Side-chain substitutions in a minibinder against human NEURL4

The surface that the binder covered on human Neuralized-like protein 4 (NEURL4) was made largely of loops, with contributions from strands and a short helical segment. It offered aromatic side chains, exposed backbone groups and several positively charged residues. The binder was a helical minibinder of 82 residues. All structures and binding effects described here were predicted by computation, and none was measured.

Target sequence: TLEFLENHGKNILLSNGNRTATRVASYNQGIVVINQPLVPQLLVQVRIDFLNRQWTSSLVLGVITCAPERLNFPASACALKRAAWLLRGRGVFHNGLKICEKFGPNLDTCPEGTILGLRLDSSGGLHLHVNGVDQGVAVPDVPQPCHALVDLYGQCEQVTIVNP

Starting binder sequence: SPEEIIEEIRKLIDEAIFLSFKGDKTKAVELLQKALDLVNKLGDTEFQKAIDDALKAIDKGEPWYAEKILDWALEMAEEKSE

In silico complex, binder last:
């Protein structure tokens, strides 16, 4: 069963059996990590439940390849300096550096109700799904094991893990 | 002391980035300019460049980039003062 890890950003409150994460303060400190590593048959999906349009920017989605249980998270996912492959806006970032200017839709424009998914393919490629539609390979060869990460950043104040 | 100056810089930066996320670019820029004045007293050219880059990012409407740059710069400055 997929849940968010108890090790998370300082502004996160977990609920709904650790399947719902809410950012309860500010615009940052909202990193959460899925408790199981990605494997090729696993599609991890989260639904955007709440957006607060008073803030600029929105959620970050991606993977980390280091052990997440004791990781000391920075204030935002994009400040992770290693072991991180992230999707923000239309860009793909590796260890805080942009490696692709435009991939898939702009995450900053995803409305409440959007279901975002991550999975690995058999070659280690990381795929983004949006409302059930595969957007293709965002990262061609992600080291394993890796864990899905969501940063409830800016406008994004609540997400829930949903079954495929 | 350098430690006290760095703590004041952190407070200015934190508030500036918070305001930039709420859309108050003008006040965010004012606070970062004050932070730059303090960084100049430290003589830390990498930190000076980080604040200049963050100001450009805020001007472009990219406060997330400003936050990233300044978080890394603060971490480096705090490590040097220990």
């Amino acid at each position: 069963t997929l849940e968010f890890l108890e090790n998370h950003g300082k502004n996160i409150l977990l609920s709904n059996g650790n399947r719902t994460a809410t950012r309860v303060a500010s615009y940052n400190q909202g990193i959460v990590v899925i408790n199981q590593p990605l494997v090729p048959q696993l599609l991890v999906q989260v639904r955007i439940d709440f957006l607060n349009r008073q803030w600029t920017s929105s959620l970050v989605l991606g993977v980390i390849t280091c052990a997440p249980e004791r990781l000391n998270f920075p204030a935002s996912a994009c400040a992770l300096k290693r072991a991180a492959w992230l999707l923000r806006g239309r860009g793909v970032f590796h260890n805080g550096l942009k490696i692709c200017e435009k991939f898939g839709p702009n995450l900053d424009t995803c409305p409440e109700g959007t279901i975002l998914g991550l999975r690995l393919d058999s070659s280690g490629g990381l795929h983004l799904h949006v409302n059930g539609v595969d957007q293709g390979v965002a990262v061609p060869d992600v080291p394993q094991p890796c864990h899905a990460l969501v940063d409830l950043y800016g406008q994004c104040e609540q997400v829930t893990i949903v079954n495929p | 002391s350098p430690e006290e100056i760095i703590e004041e810089i952190r407070k200015l930066i934190d508030e500036a980035i918070f305001l930039s996320f709420k859309g108050d670019k003008t006040k965010a820029v004012e606070l970062l300019q004050k932070a730059l004045d303090l960084v100049n007293k430290l003589g830390d050219t990498e930190f000076q460049k980080a604040i200049d880059d963050a100001l450009k990012a805020i001007d472009k409407g990219e406060p997330w980039y400003a936050e990233k740059i300044l978080d890394w710069a603060l971490e480096m400055a705090e490590e040097k003062s220990e």

In the starting complex, Ile17, Phe18, Phe21 and Lys22 of binder helix 1 lay against a patch around target Tyr27 and Trp55. Binder helix 4 supplied Pro63, Trp64, Glu67, Lys68, Trp72 and Glu75, which reached from target Thr56 to target Lys81. Each design was made from, and compared with, the best sequence up to that point, called the parent sequence.

The Lys68→Ile design, altered in helix 4, was predicted to parallel the parent sequence in binding. Lys68 had rested against target Cys78 and hydrogen-bonded to the backbone of target Gly96. Isoleucine kept the Cys78 contact, but its hydrocarbon side chain could not supply the hydrogen bond. Elsewhere, binder Lys22 met target Gln54 and binder Asp71 formed a salt bridge with target Lys81, which may have offset the loss. The substitution was not kept.

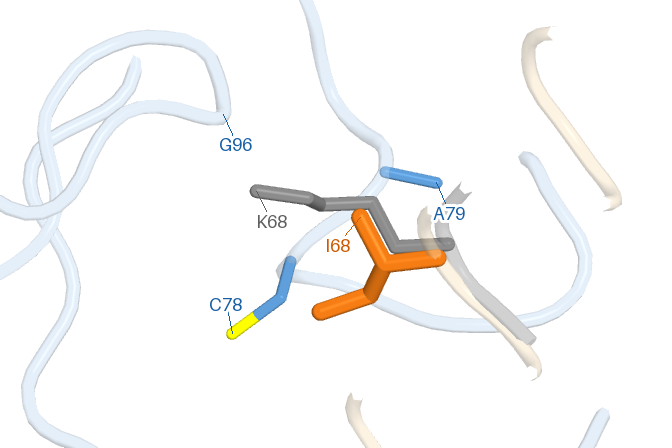
Binder Lys68→Ile beside target Cys78, Ala79 and Gly96, with the old side chain in gray, the new one in orange and target residues in blue. Throughout, dashed lines are the polar contacts of just the one model drawn; some don't hold up in repeat predictions, and the text doesn't count them.

Lys68→Met made no appreciable difference to predicted complex formation. The flexible, nonpolar methionine lay against target Cys78 and Gly96, replacing the hydrogen bond with simple packing. Binder Asp71 gained contact with target Ala79 and a salt bridge to target Lys81, while binder Glu67 lost its packing against target Tyr153. These changes appeared to balance, and the parent sequence stayed as it was.

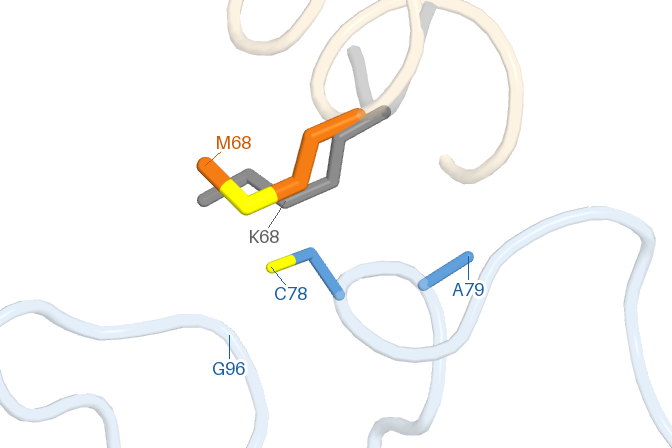
Binder Lys68→Met with target Cys78, Ala79 and Gly96.

Modeling suggested that Trp64→Tyr, near the start of helix 4, greatly loosened binding. The tryptophan had packed against target Arg88, Phe93 and Tyr153, surroundings that suit a broad ring able to meet both aromatic and cationic groups. The variant could not be placed reliably on the target, so the contacts of the tyrosine were unknown. Its smaller, more polar ring plausibly failed to cover the same surface. Trp64 was retained.

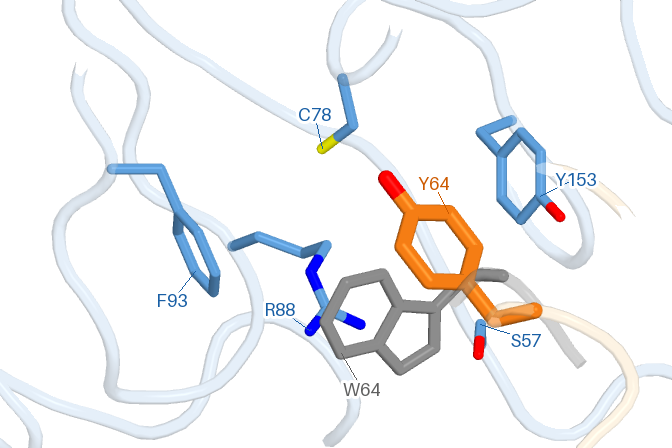
Binder Trp64→Tyr with target Ser57, Cys78, Arg88, Phe93 and Tyr153.

Against the parent sequence, Lys68→Leu likely won on predicted binding. Leucine gave up the hydrogen bond to target Gly96 and only grazed that residue and target Cys78 and Ala79, while binder Phe21 gained contact with target Gly154. These sparse contacts did not explain the improvement, or why leucine fared better than isoleucine and methionine. The design became the new parent sequence.

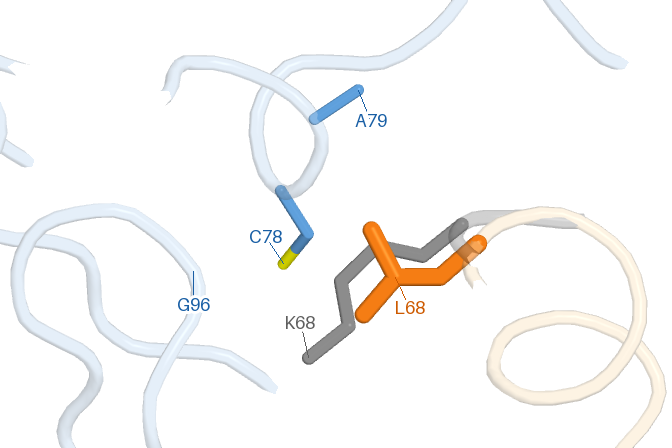
Binder Lys68→Leu with target Cys78, Ala79 and Gly96.

Trp72→Thr, farther along helix 4, was classed as reducing predicted affinity. In the parent sequence the tryptophan lay against target Lys81, whereas threonine made no lasting contact with the target. Binder Phe21 also lost its packing against target Thr56 and Gly154, although binder Trp64 gained contact with target Cys78. Threonine was probably too short to span the gap that the indole ring had filled, and Trp72 was retained.

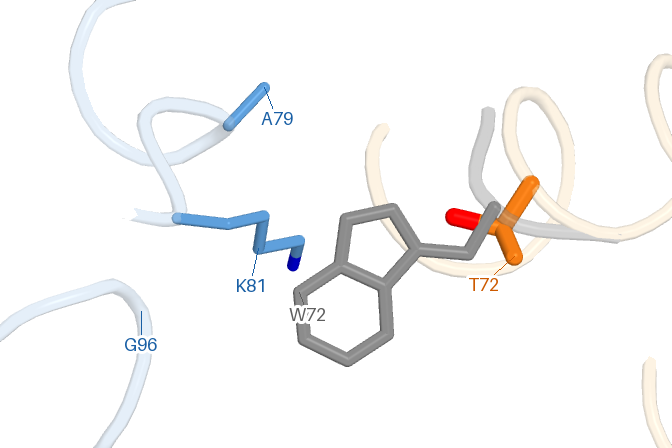
Binder Trp72→Thr with target Ala79, Lys81 and Gly96.

The Leu68→Pro design was predicted to underperform the parent sequence in binding by a wide margin. Leucine had made only light contact with target Cys78, Ala79 and Gly96, yet with proline no dependable arrangement of the complex emerged. Proline lacks the amide hydrogen needed within a helix and restricts the backbone, so it may have distorted helix 4 and displaced the neighboring interface residues. Leu68 remained.

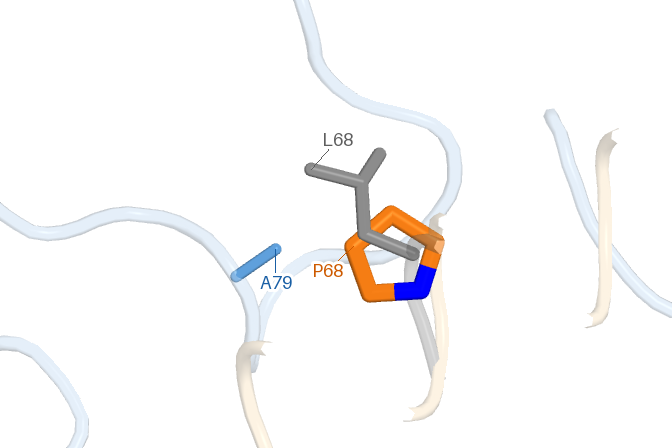
Binder Leu68→Pro near target Ala79, with the previous binder superimposed on the new pose.

Phe21→Val, in helix 1, brought a large gain in predicted complex formation. Phenylalanine had packed against target Tyr27, Trp55, Thr56, Tyr153 and Gly154. Valine kept the packing with the aromatic members of that group, as well as the backbone hydrogen bonding with Thr56. In helix 4, binder Trp64 gained contact with target Val60 and Cys78. Binder Glu67 also reached Cys78, while losing its hydrogen bonds to target Tyr27 and Asn28 and its packing against Tyr27. One interpretation was that the smaller side chain relieved crowding and let helix 4 settle more favorably. The substitution was carried forward alongside Leu68.

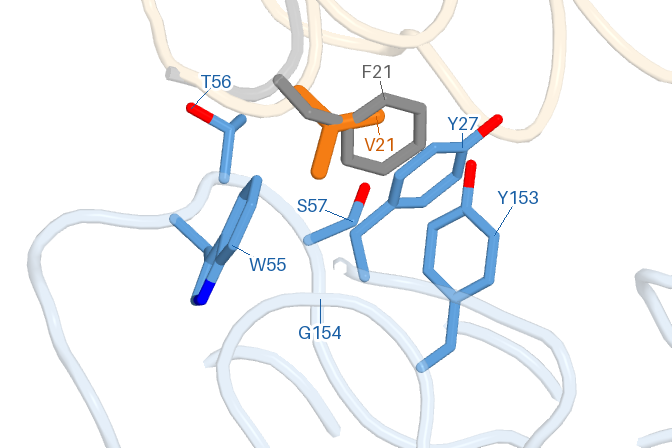
Binder Phe21→Val with target Tyr27, Trp55, Thr56, Ser57, Tyr153 and Gly154.

The modeled complex suggested that Gly23→His, in the loop after helix 1, left binding essentially unchanged. Glycine had scarcely reached target Thr56. Histidine lay against target Gln54, Trp55 and Thr56 and hydrogen-bonded to the backbone of target Arg53 and Trp55. Binder Lys22 gained a hydrogen bond to target Gln54, and binder Val21 traded a backbone hydrogen bond to Thr56 for packing. The added polar contacts may only have repaid the cost of displacing water and replacing a flexible glycine. The substitution was not kept.

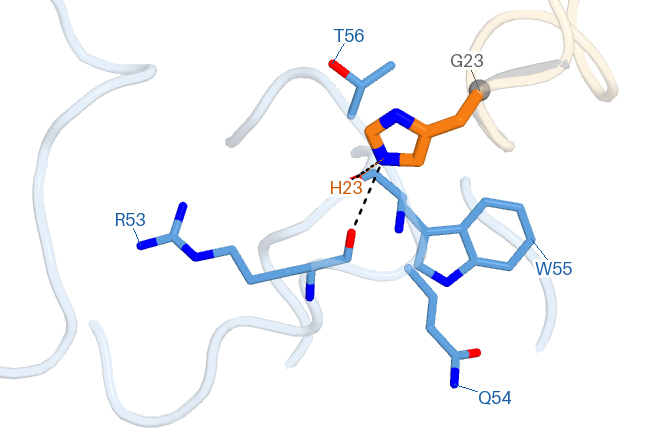
Binder Gly23→His with target Arg53, Gln54, Trp55 and Thr56.

Glu62→Ser, in the loop before helix 4, likely tied with the parent sequence on predicted binding. Glutamate had only brushed target Arg88, whereas serine hydrogen-bonded to it. Binder Tyr65 gained contact with target Lys98, but binder Val21 lost a backbone hydrogen bond to target Thr56 and binder Asp71 lost contact with target Ala79. The exchange appeared to bring no net benefit, and the parent sequence was unchanged.

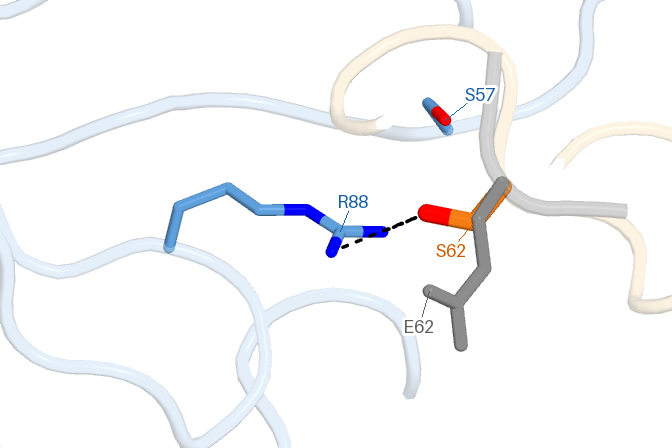
Binder Glu62→Ser with target Ser57 and Arg88.

Leu68→Ser was computed to be an affinity-reducing substitution. In the parent sequence, which now carried Val21, the leucine sat against target Cys78, Phe93 and Gly96. Serine still touched Cys78 and Gly96 and hydrogen-bonded to the Gly96 backbone, as lysine had, but it did not reach Phe93. Binder Trp72 lost its packing and hydrogen bond with Gly96, and binder Pro63 shifted from target Thr56 to Ser57. New contacts from binder Ser20 to target Thr56 and from binder Trp64 to target Leu86 evidently did not compensate. Well-fitted nonpolar packing seemed to be worth more here than a hydrogen bond, and Leu68 was retained.

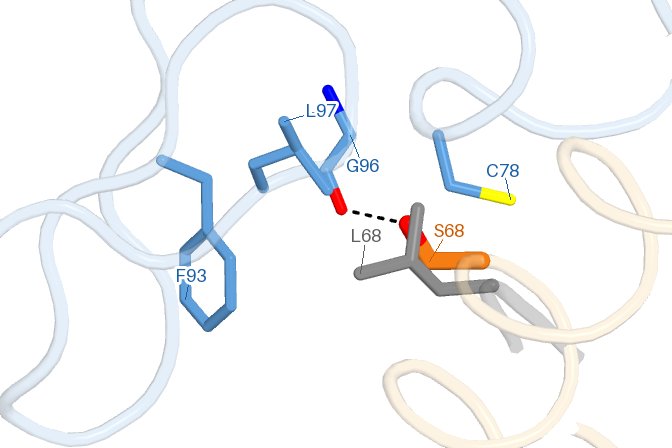
Binder Leu68→Ser with target Cys78, Phe93, Gly96 and Leu97.

The Glu62→Asp design was predicted to outperform the parent sequence in binding. Aspartate turned the marginal contact between this loop position and target Arg88 into a salt bridge, and binder Tyr65 gained contact with target Lys98. Because that Tyr65 contact had also appeared with serine without a net benefit, the salt bridge was the likelier cause. The position seemed to favor both a negative charge, which serine lacked, and a shorter side chain than that of glutamate. Asp62 joined Val21 and Leu68 in the parent sequence.

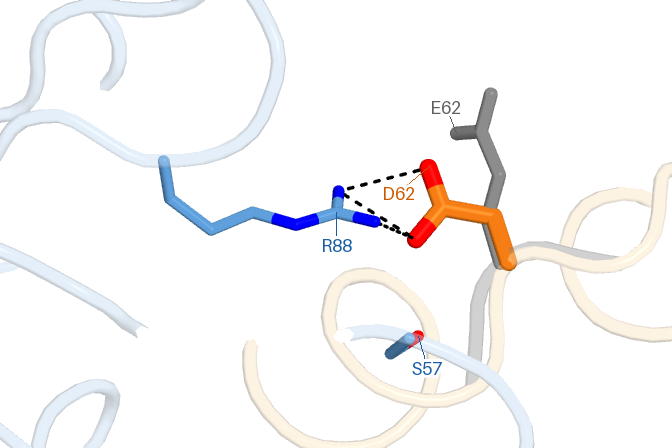
Binder Glu62→Asp with target Ser57 and Arg88.

Asp71→Glu, in helix 4, led to a slight loss in predicted complex formation. Both side chains touched target Ala79, but only aspartate formed a salt bridge with target Lys81. Binder Trp72 lost its hydrogen bond to target Gly96 and exchanged contact with target Leu97 for Asn95, while binder Trp64 and Glu75 gained packing against target Leu86 and Lys81, respectively. The extra methylene probably moved the carboxylate out of position for the lysine. Asp71 was retained.

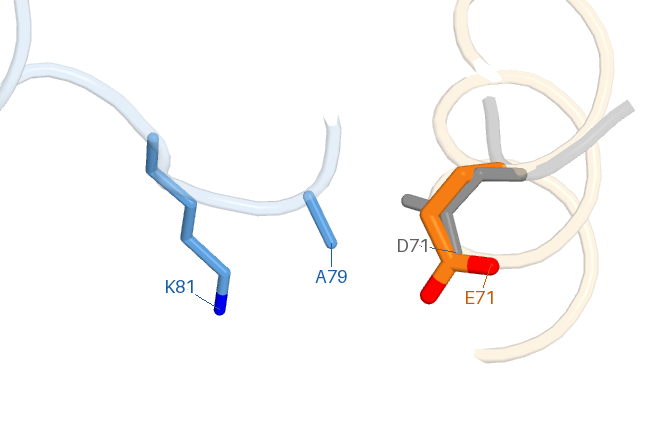
Binder Asp71→Glu with target Ala79 and Lys81.

The modeled complex indicated that Pro63→Glu, at the start of helix 4, loosened binding. Glutamate preserved the packing against target Thr56 and added hydrogen bonds to target Thr56 and Ser57. Other gains included a salt bridge between binder Glu75 and target Arg82, but binder Trp72 lost its hold on target Gly96 and Leu97. Proline is well tolerated at the beginning of a helix, and its rigidity may have helped to orient this one. Pro63 was retained.

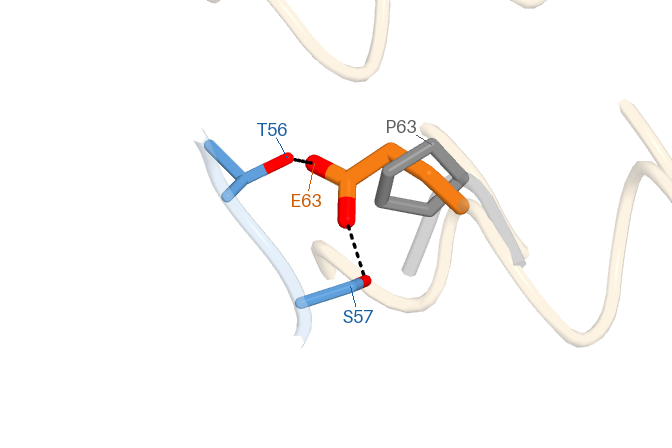
Binder Pro63→Glu with target Thr56 and Ser57.

Lys22→His, at the end of helix 1, was classed as neutral for predicted affinity. Histidine lay against target Trp55 as lysine had, suggesting that either side chain could supply this contact. Binder Pro63 lost contact with target Thr56 and binder Trp72 with target Leu97, at no evident cost. The substitution was not kept.

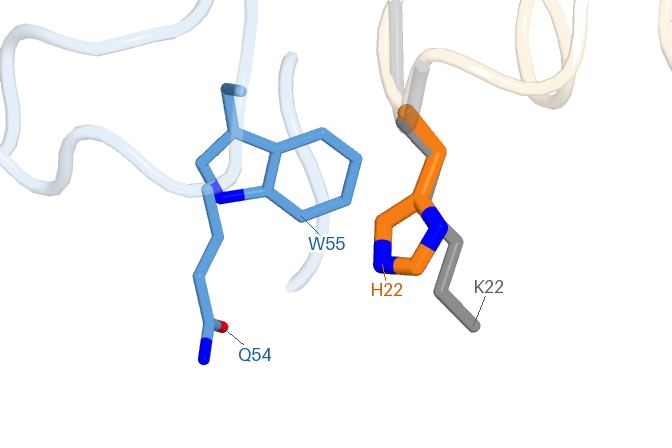
Binder Lys22→His with target Gln54 and Trp55.

The best design overall carried Phe21→Val/Glu62→Asp/Lys68→Leu. It was predicted to bind far better than the starting design, and its interface was modeled with confidence.

Final binder sequence: SPEEIIEEIRKLIDEAIFLSVKGDKTKAVELLQKALDLVNKLGDTEFQKAIDDALKAIDKGDPWYAELILDWALEMAEEKSE

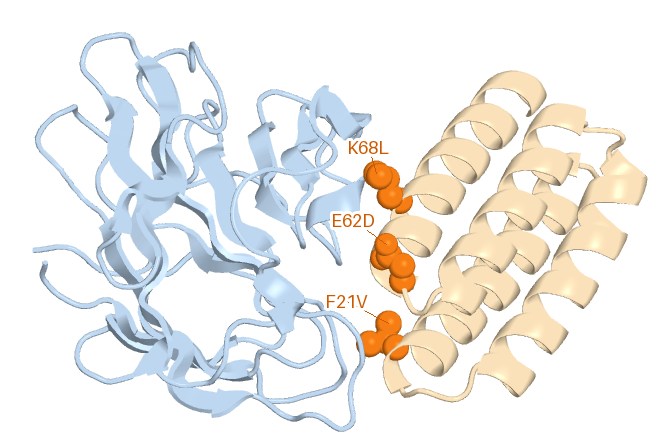
The whole final complex, with the target in pale blue, the binder in pale orange and the side chains that differ from the start as orange spheres.

On binder helix 1, the predictions favored a compact nonpolar residue at position 21, where valine met target Tyr27, Trp55 and Tyr153 and its backbone paired with target Thr56. Binder Ile17 and Phe18 shared this patch but were not varied. On helix 4, they favored proline at 63, tryptophan at 64 against target Arg88, Phe93 and Tyr153, leucine at 68 against target Cys78, Phe93 and Gly96, and tryptophan at 72 against target Lys81, Gly96 and Leu97. Aspartate was preferred to glutamate at binder position 62, opposite target Arg88, and slightly so at 71, opposite target Lys81.

The predictions weighed most heavily against a bulky phenylalanine at binder position 21, tyrosine at 64 and proline at 68. They also disfavored small polar residues at 68 and 72 and glutamate at 63. Extra hydrogen bonds from positions 23, 62, 63 or 68 did not by themselves improve predicted binding, which appeared to depend more on nonpolar side chains of fitting size and on well-placed negative charges.